# Side-chain swaps in a minibinder against bacterial acylphosphatase

Target, a bacterial acylphosphatase: MSAKHFIIRGKVQGVFFRATTQEMAEALGLTGWVRNCSDGSVEVHVEGDEEQVQALYEWLQKGPDAARVDEVITEDAQAEGCDGFSVLNSHIVSS

Starting binder, 65 residues: DNLSESEERKAIREMIKTILYKIVREILKYFKENGIGLSSKMIVALPDIMMKILRILFPEEEDDQ

A model of the two together, with the target as the first chain:
């Protein structure tokens, strides 16, 4: 069981990034959530088998066809006990 | 039947998606249980193919933006 938090920067909003991430995570059997951030980034929290989490990370380097991913920042996370993989509402990032 | 065509199409898409995801997870489970190592590229290829199949069957179902 592994839990990771990813911050994805680039042209990643308005390109179906959240919906596509949800589908990939669900197909891999991962739980967690994804949301857009007000600074233009996409934020992902994922929980699951380490091999599938690693595979999602590698997929996030490219994202959906319409996206341009410039950077994926990885952070260790604590498991939240997520039941599925959700698309959350946009998050306001304070500066 | 009182369901709109749009609602029926969404229900069918979700059913097909559920089946495709179960197939992916069973294939991955089979390889792991039989000692067949898979790279991260191979692990991602299965759901990527399933997502492409869904787009072929339901090309207008991407509503995120």
């Amino acid at each position: 069981m592994s839990a990771k938090h990813f911050i994805i920067r680039g042209k990643v909003q308005g390109v179906f990034f959240r919906a596509t991430t949800q589908e990939m995570a669900e197909a891999l059997g991962l739980t967690g959530w994804v949301r857009n951030c007000s600074d233009g980034s996409v934020e992902v929290h994922v929980e699951g088998d380490e091999e599938q989490v690693q595979a999602l990370y590698e997929w996030l380097q490219k994202g959906p066809d319409a996206a341009r991913v410039d950077e994926v920042i990885t952070e260790d996370a604590q498991a939240e006990g997520c039941d599925g993989f959700s698309v959350l509402n946009s998050h306001i990032v304070s500066s | 039947d009182n369901l709109s065509e749009s609602e029926e199409r969404k229900a069918i898409r979700e059913m097909i998606k559920t089946i495709l995801y179960k197939i992916v997870r069973e294939i991955l489970k089979y390889f792991k249980e039989n000692g067949i190592g898979l790279s991260s590229k191979m692990i991602v290829a299965l759901p990527d193919i399933m997502m492409k199949i869904l787009r072929i069957l339901f090309p207008e179902e991407e509503d995120d933006q």

The site lay mainly on the target's helical stretches R18 to L28 and E51 to W59, and on nearby loop residues such as F16. It mixed nonpolar side chains (M24, A27, L28, A55, W59) with acidic ones (E23, E26, E58). Every structure and effect described here was computed, not measured.

## Y21A and E60L

In terms of predicted binding, Y21A with E60L was an improvement over the starting design, which had no reliable pose. A21 in binder helix 1 rested against target A27, and L60 in the binder's tail against target F16. Less bulk and a nonpolar partner for the ring could each have helped. Both swaps were carried forward as the running best.

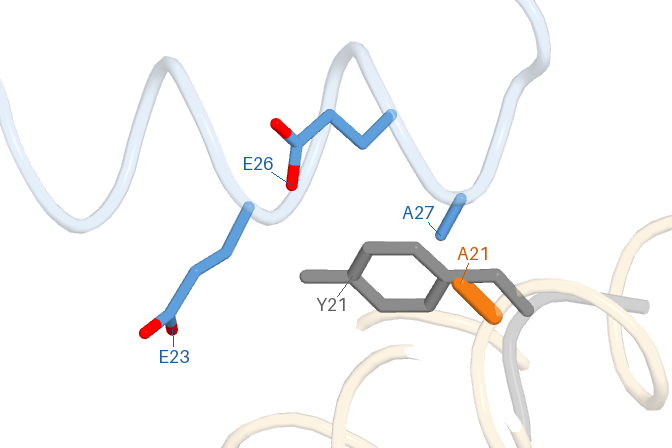
Y21A, with the old side chain in gray, the new one in orange, and target E23, E26 and A27 in blue. Throughout, dashed lines are the polar contacts of just the one model drawn; the discussion ignores those that don't recur across predictions.

## M50N and D64H

The way I read the prediction, M50N with D64H was a loss for binding. M50 in binder helix 2 had lain against target E23 and A27, while D64 in the tail had grazed target G14, V15 and F16. The variant could not be placed reliably, and neither swap could be blamed alone.

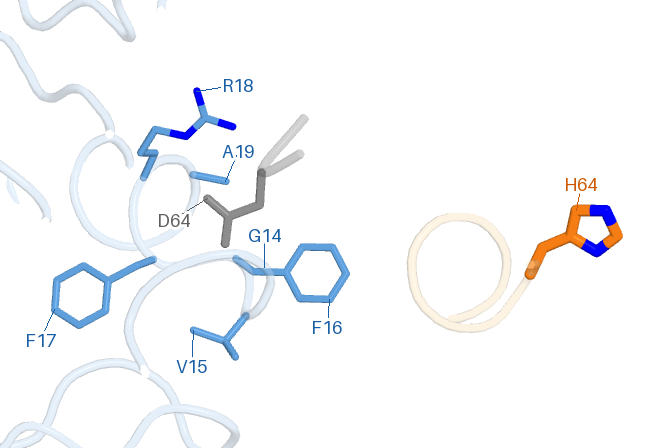
D64H laid onto the earlier pose, beside target G14 to A19.

## R25D and R55Q

With R25D and R55Q, the binder was expected to bind less tightly. R25 in binder helix 1 had hydrogen-bonded to the backbone of target E26 and touched A27 and G29; R55 in binder helix 2 had only brushed target D65. No dependable pose remained, possibly because removing positive charge and adding an acid suited this acidic surface poorly.

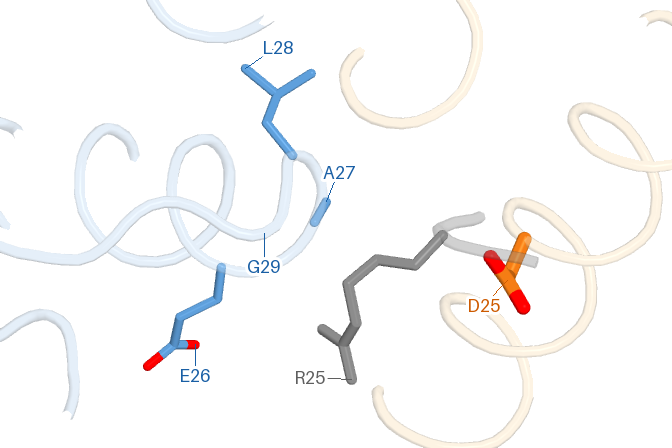
R25D beside target E26 to G29.

## R13H and E61G

R13H with E61G was a predicted step backward from the running best. R13 in binder helix 1 had formed a salt bridge with target E23, whereas E61 in the tail had scarcely reached target F16. The pose became uncertain. A shorter, mostly neutral histidine would struggle to keep that bridge, though the glycine may also have mattered.

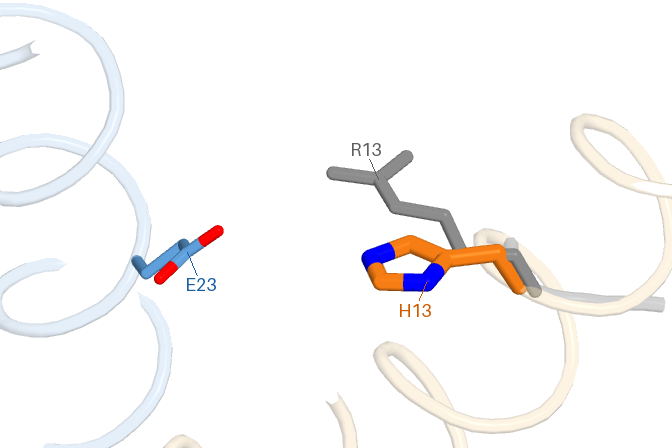
R13H beside target E23.

## P47W and L60Y

I read P47W with L60Y as a loss for modelled binding. P47 in binder helix 2 had nestled against target M24, A27 and L28, and binder L60 against target F16. The variant had no convincing placement. Either aromatic ring may have been too bulky for its spot.

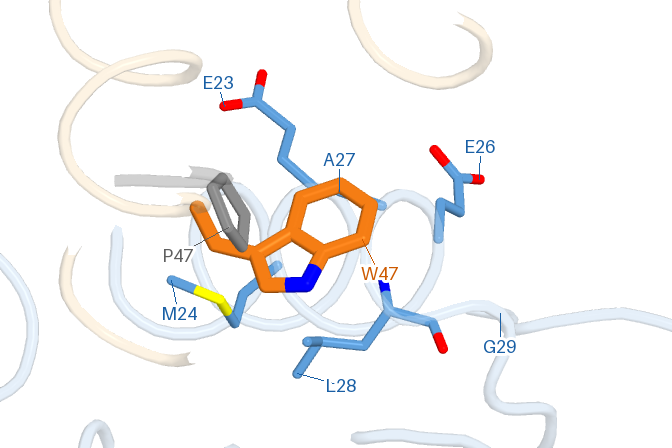
P47W laid onto the earlier pose, near target M24, A27 and L28.

## E62M

With E62M, the binder was expected to bind about as tightly, and the swap was not kept. Glutamate and methionine alike only skimmed target F16, so this tail position seemed too peripheral to profit from a nonpolar side chain.

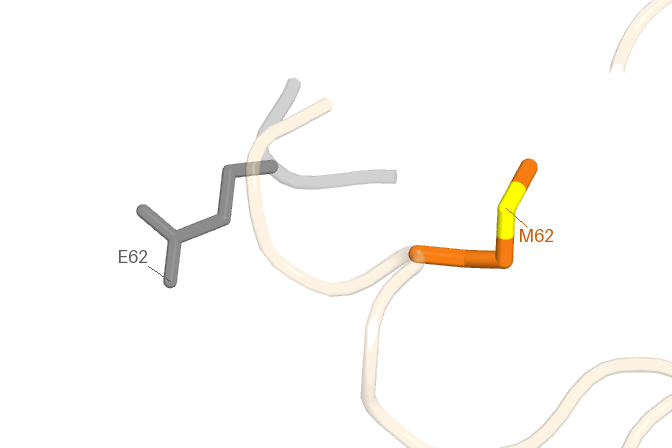
E62M, with the old binder laid onto the new pose and no target residue near enough to draw.

## V24I

In terms of computed binding, V24I was neither a gain nor a loss relative to the running best. Both side chains reached from binder helix 1 to target A27, and the extra carbon found no new partner. Valine stayed.

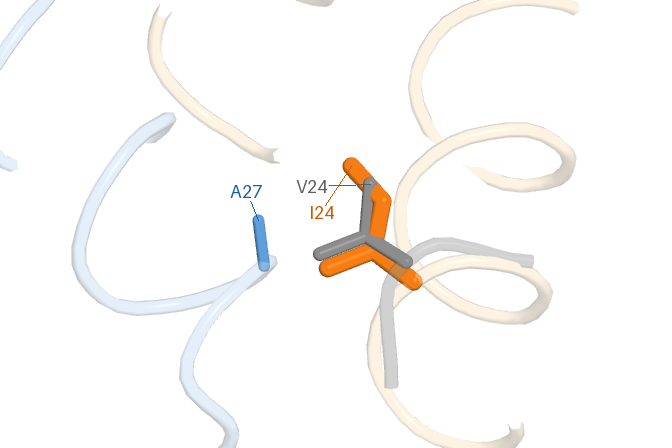
V24I beside target A27.

## L60A

As I see the prediction, L60A was a loss for binding. The binder's leucine had leaned on target F16, and trimming it left no trustworthy pose. Because this swap came alone, it suggested that the tail needed a nonpolar side chain long enough to reach that ring.

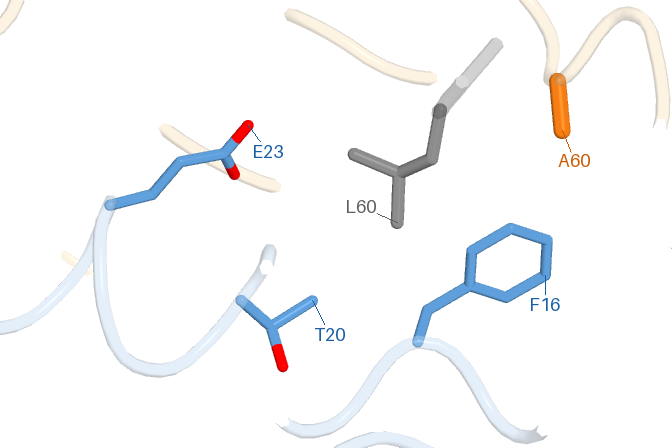
L60A laid onto the earlier pose, near target F16, T20 and E23.

## R25T

With R25T, predicted binding was about as tight as before. The binder's hydrogen bond moved from the backbone of target E26 to that of A27. Binder A21 lost target A27, while binder Q65 gained contact with target F16 and a backbone hydrogen bond to R18. These shifts may have offset one another, and arginine stayed.

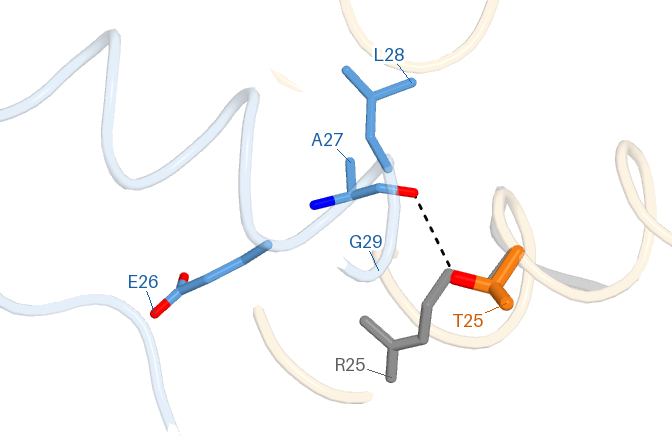
R25T beside target E26 to G29.

## L28Y

L28Y left modelled binding level with the running best. The leucine in binder helix 1 had only grazed target A27 and L28; tyrosine settled against the target's L28. Binder S40 gained a hydrogen bond to target E58 and binder Q65 met target G14 and F16, while binder R25 lost target A27. The added contacts brought no clear benefit, and the swap was dropped.

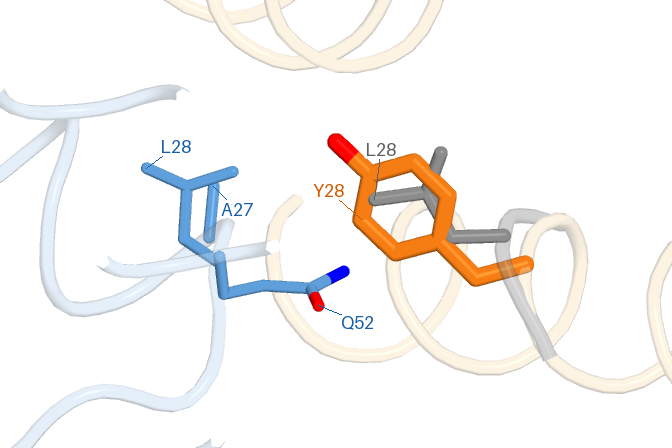
Binder L28Y beside target A27, L28 and Q52.

## R25L and M51N

To my eye, R25L with M51N was a predicted loss for binding. Leucine could not supply binder R25's hydrogen bond to the backbone of target E26. Asparagine put a short polar group where M51, in binder helix 2, had covered target T20, E23, M24 and W59. Either change might explain why the pose became unreliable.

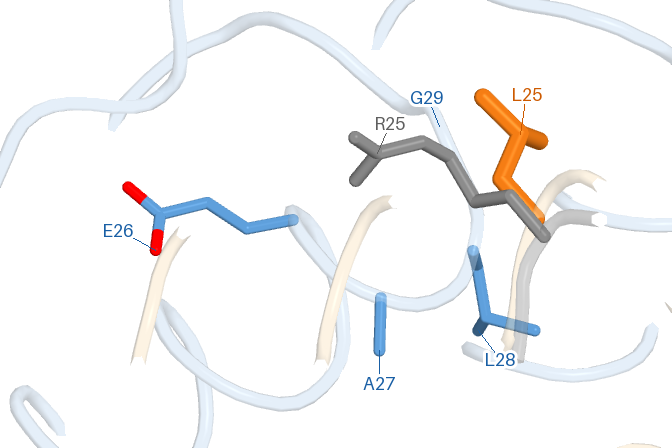
R25L beside target E26 to G29.

## Q65E

With Q65E, the binder was expected to hold on about as tightly. Its last residue had made glancing contact with target R18 and N36, and glutamate found no lasting partner. Little seemed to depend on that light touch, and glutamine stayed.

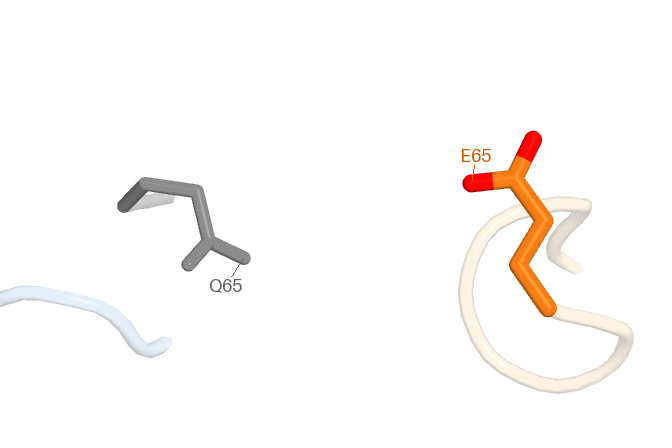
Q65E, with the old binder laid onto the new pose and no target residue near enough to draw.

## R55N

For predicted binding, R55N was neither a gain nor a loss. Binder R55 had just reached target D65, and asparagine made no consistent contact. Binder P47 also lost target A27, and binder M50 lost target E23, at no evident cost. Arginine was retained.

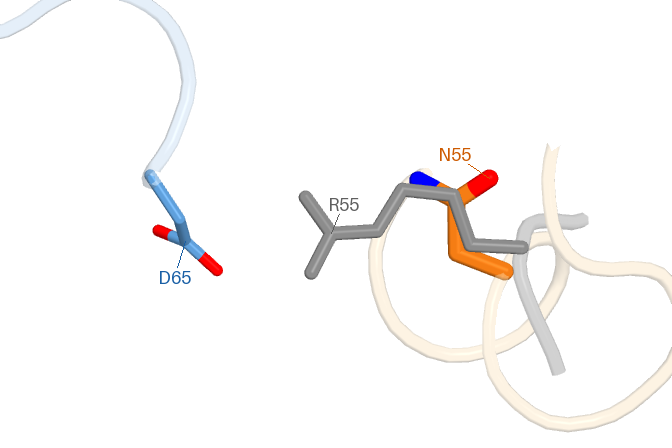
R55N near target D65.

## M50D

The way I see it, M50D was a loss for computed binding. The binder's methionine had lain across target E23 and A27, and with aspartate no clear pose emerged. A negative charge near target E23 was plausibly unwelcome. Losing nonpolar surface was another possible cause, one that also fitted the earlier variant containing M50N.

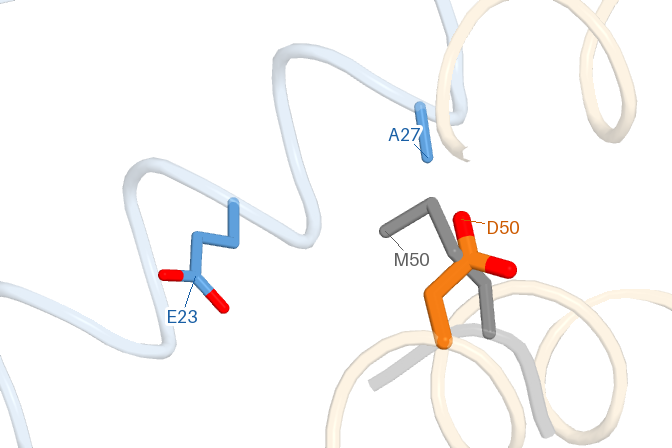
M50D beside target E23 and A27.

## V44F and D64K

With V44F and D64K, the binder was expected to bind far less tightly. V44 in binder helix 2 had fitted against target A55 and W59, whereas binder D64 had merely skirted the target's G14 to F16 loop. The variant lacked a credible pose. Crowding by phenylalanine seemed a likely cause, but the charge reversal could not be excluded.

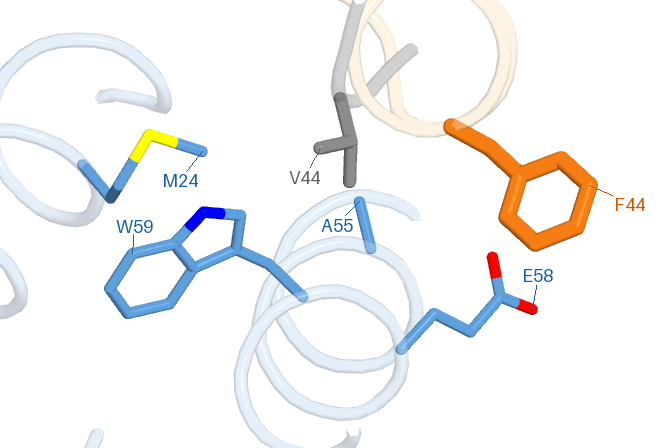
V44F among target M24, A55, E58 and W59.

## K17H

In modelled binding, K17H was on a par with the running best. K17 in binder helix 1 had touched target E23 and formed a salt bridge with E26. Histidine touched both and hydrogen-bonded to the E23 backbone, perhaps compensating for the bridge. Binder P47, M50 and M51 lost target A27, E23 and W59, respectively. Lysine stayed.

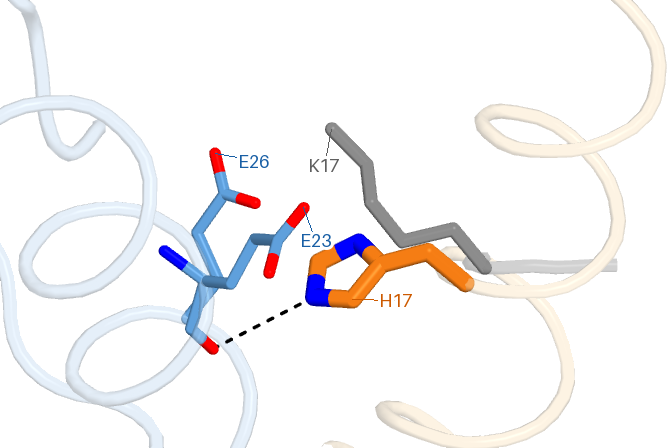
K17H beside target E23 and E26.

## P47A

I read P47A as a large gain for predicted binding. Alanine kept proline's contacts with target M24 and L28, though not A27. The neighbouring binder residue, D48, now lay against target M24 and W59 and hydrogen-bonded to W59. Binder R25 lost target A27, and binder M50 lost target E23 and A27.

Proline lacks the backbone NH that helices use for hydrogen bonding, so alanine may have let binder helix 2 seat more favorably while keeping this position small. The variant became the running best.

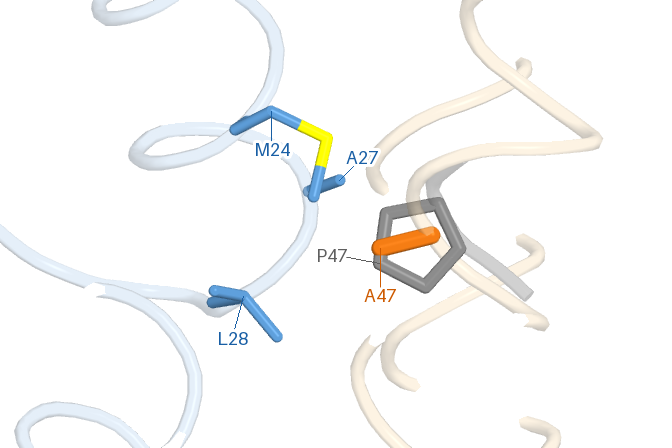
P47A beside target M24, A27 and L28.

## S40I and M51V

With S40I and M51V, binding was expected to be weaker than in the running best. In binder helix 2, I40 traded serine's hydrogen bond to target E58 for contact with E51, Q54, A55 and E58. Binder V51 kept target E23 and M24 but no longer reached A27.

Binder M50 regained target E23 and A27, and binder R55 hydrogen-bonded to target T20. However, binder A21 lost target A27, and binder D48 no longer lay snugly against target M24 and W59. The losses apparently outweighed the gains, though neither swap was tested alone.

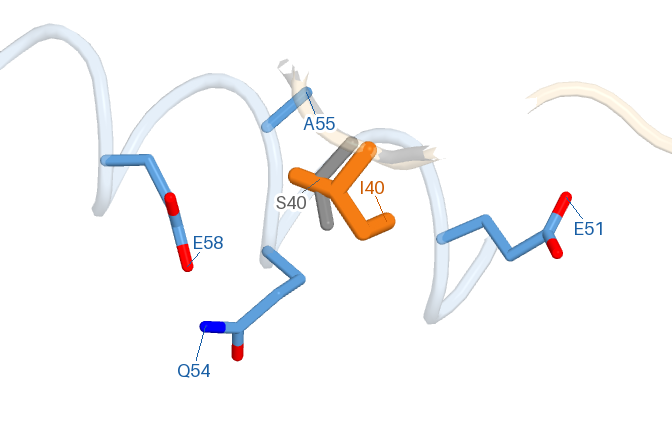
S40I beside target E51, Q54, A55 and E58.

## The final design: Y21A, P47A and E60L

The best design overall carried Y21A, P47A and E60L. It had a confidently modelled interface and was predicted to bind far better than the start.

Final sequence: DNLSESEERKAIREMIKTILAKIVREILKYFKENGIGLSSKMIVALADIMMKILRILFPLEEDDQ

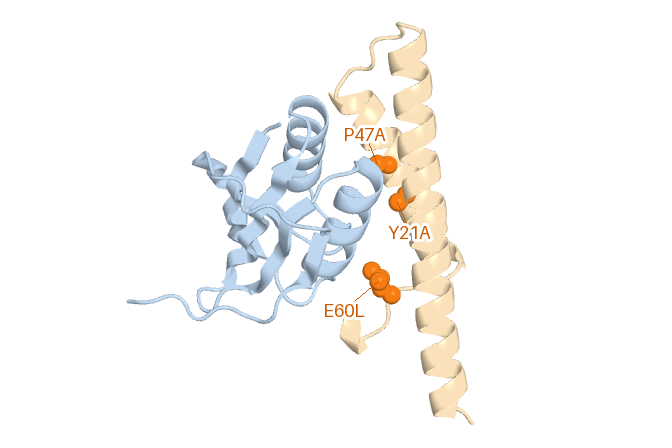
The final complex, with the target in pale blue, the binder in pale orange, and the side chains changed by Y21A, P47A and E60L as orange spheres.

## What this target wants from a binder

The predictions favored a binder whose helix 2 lay closely against the target's nonpolar patch. Binder I43 and V44 covered target A55, with V44 also meeting W59; binder A47 and M51 met target M24; and binder D48 hydrogen-bonded to target W59. The clearest preference was for small, helix-friendly alanine over proline at binder position 47. In the tail, leucine at 60 was favored over alanine beside target F16.

Binder helix 1 presented compact A21 and V24 to target A27, with isoleucine tolerated at 24. Polar contacts surrounded this core: binder R13 and R55 formed salt bridges with target E23, and binder K17 with target E26, while binder R25 and S40 hydrogen-bonded to the target's E26 backbone and E58, respectively. Other hydrogen-bonding side chains served about equally at 17 and 25.

The predictions argued against proline at binder position 47, alanine at 60 and aspartate at 50. Less firmly, since the evidence came from paired swaps, they disfavored large aromatics at 44, 47 or 60, shorter side chains at 13 or 51, and replacements that gave up the hydrogen bonds at 25 or 40.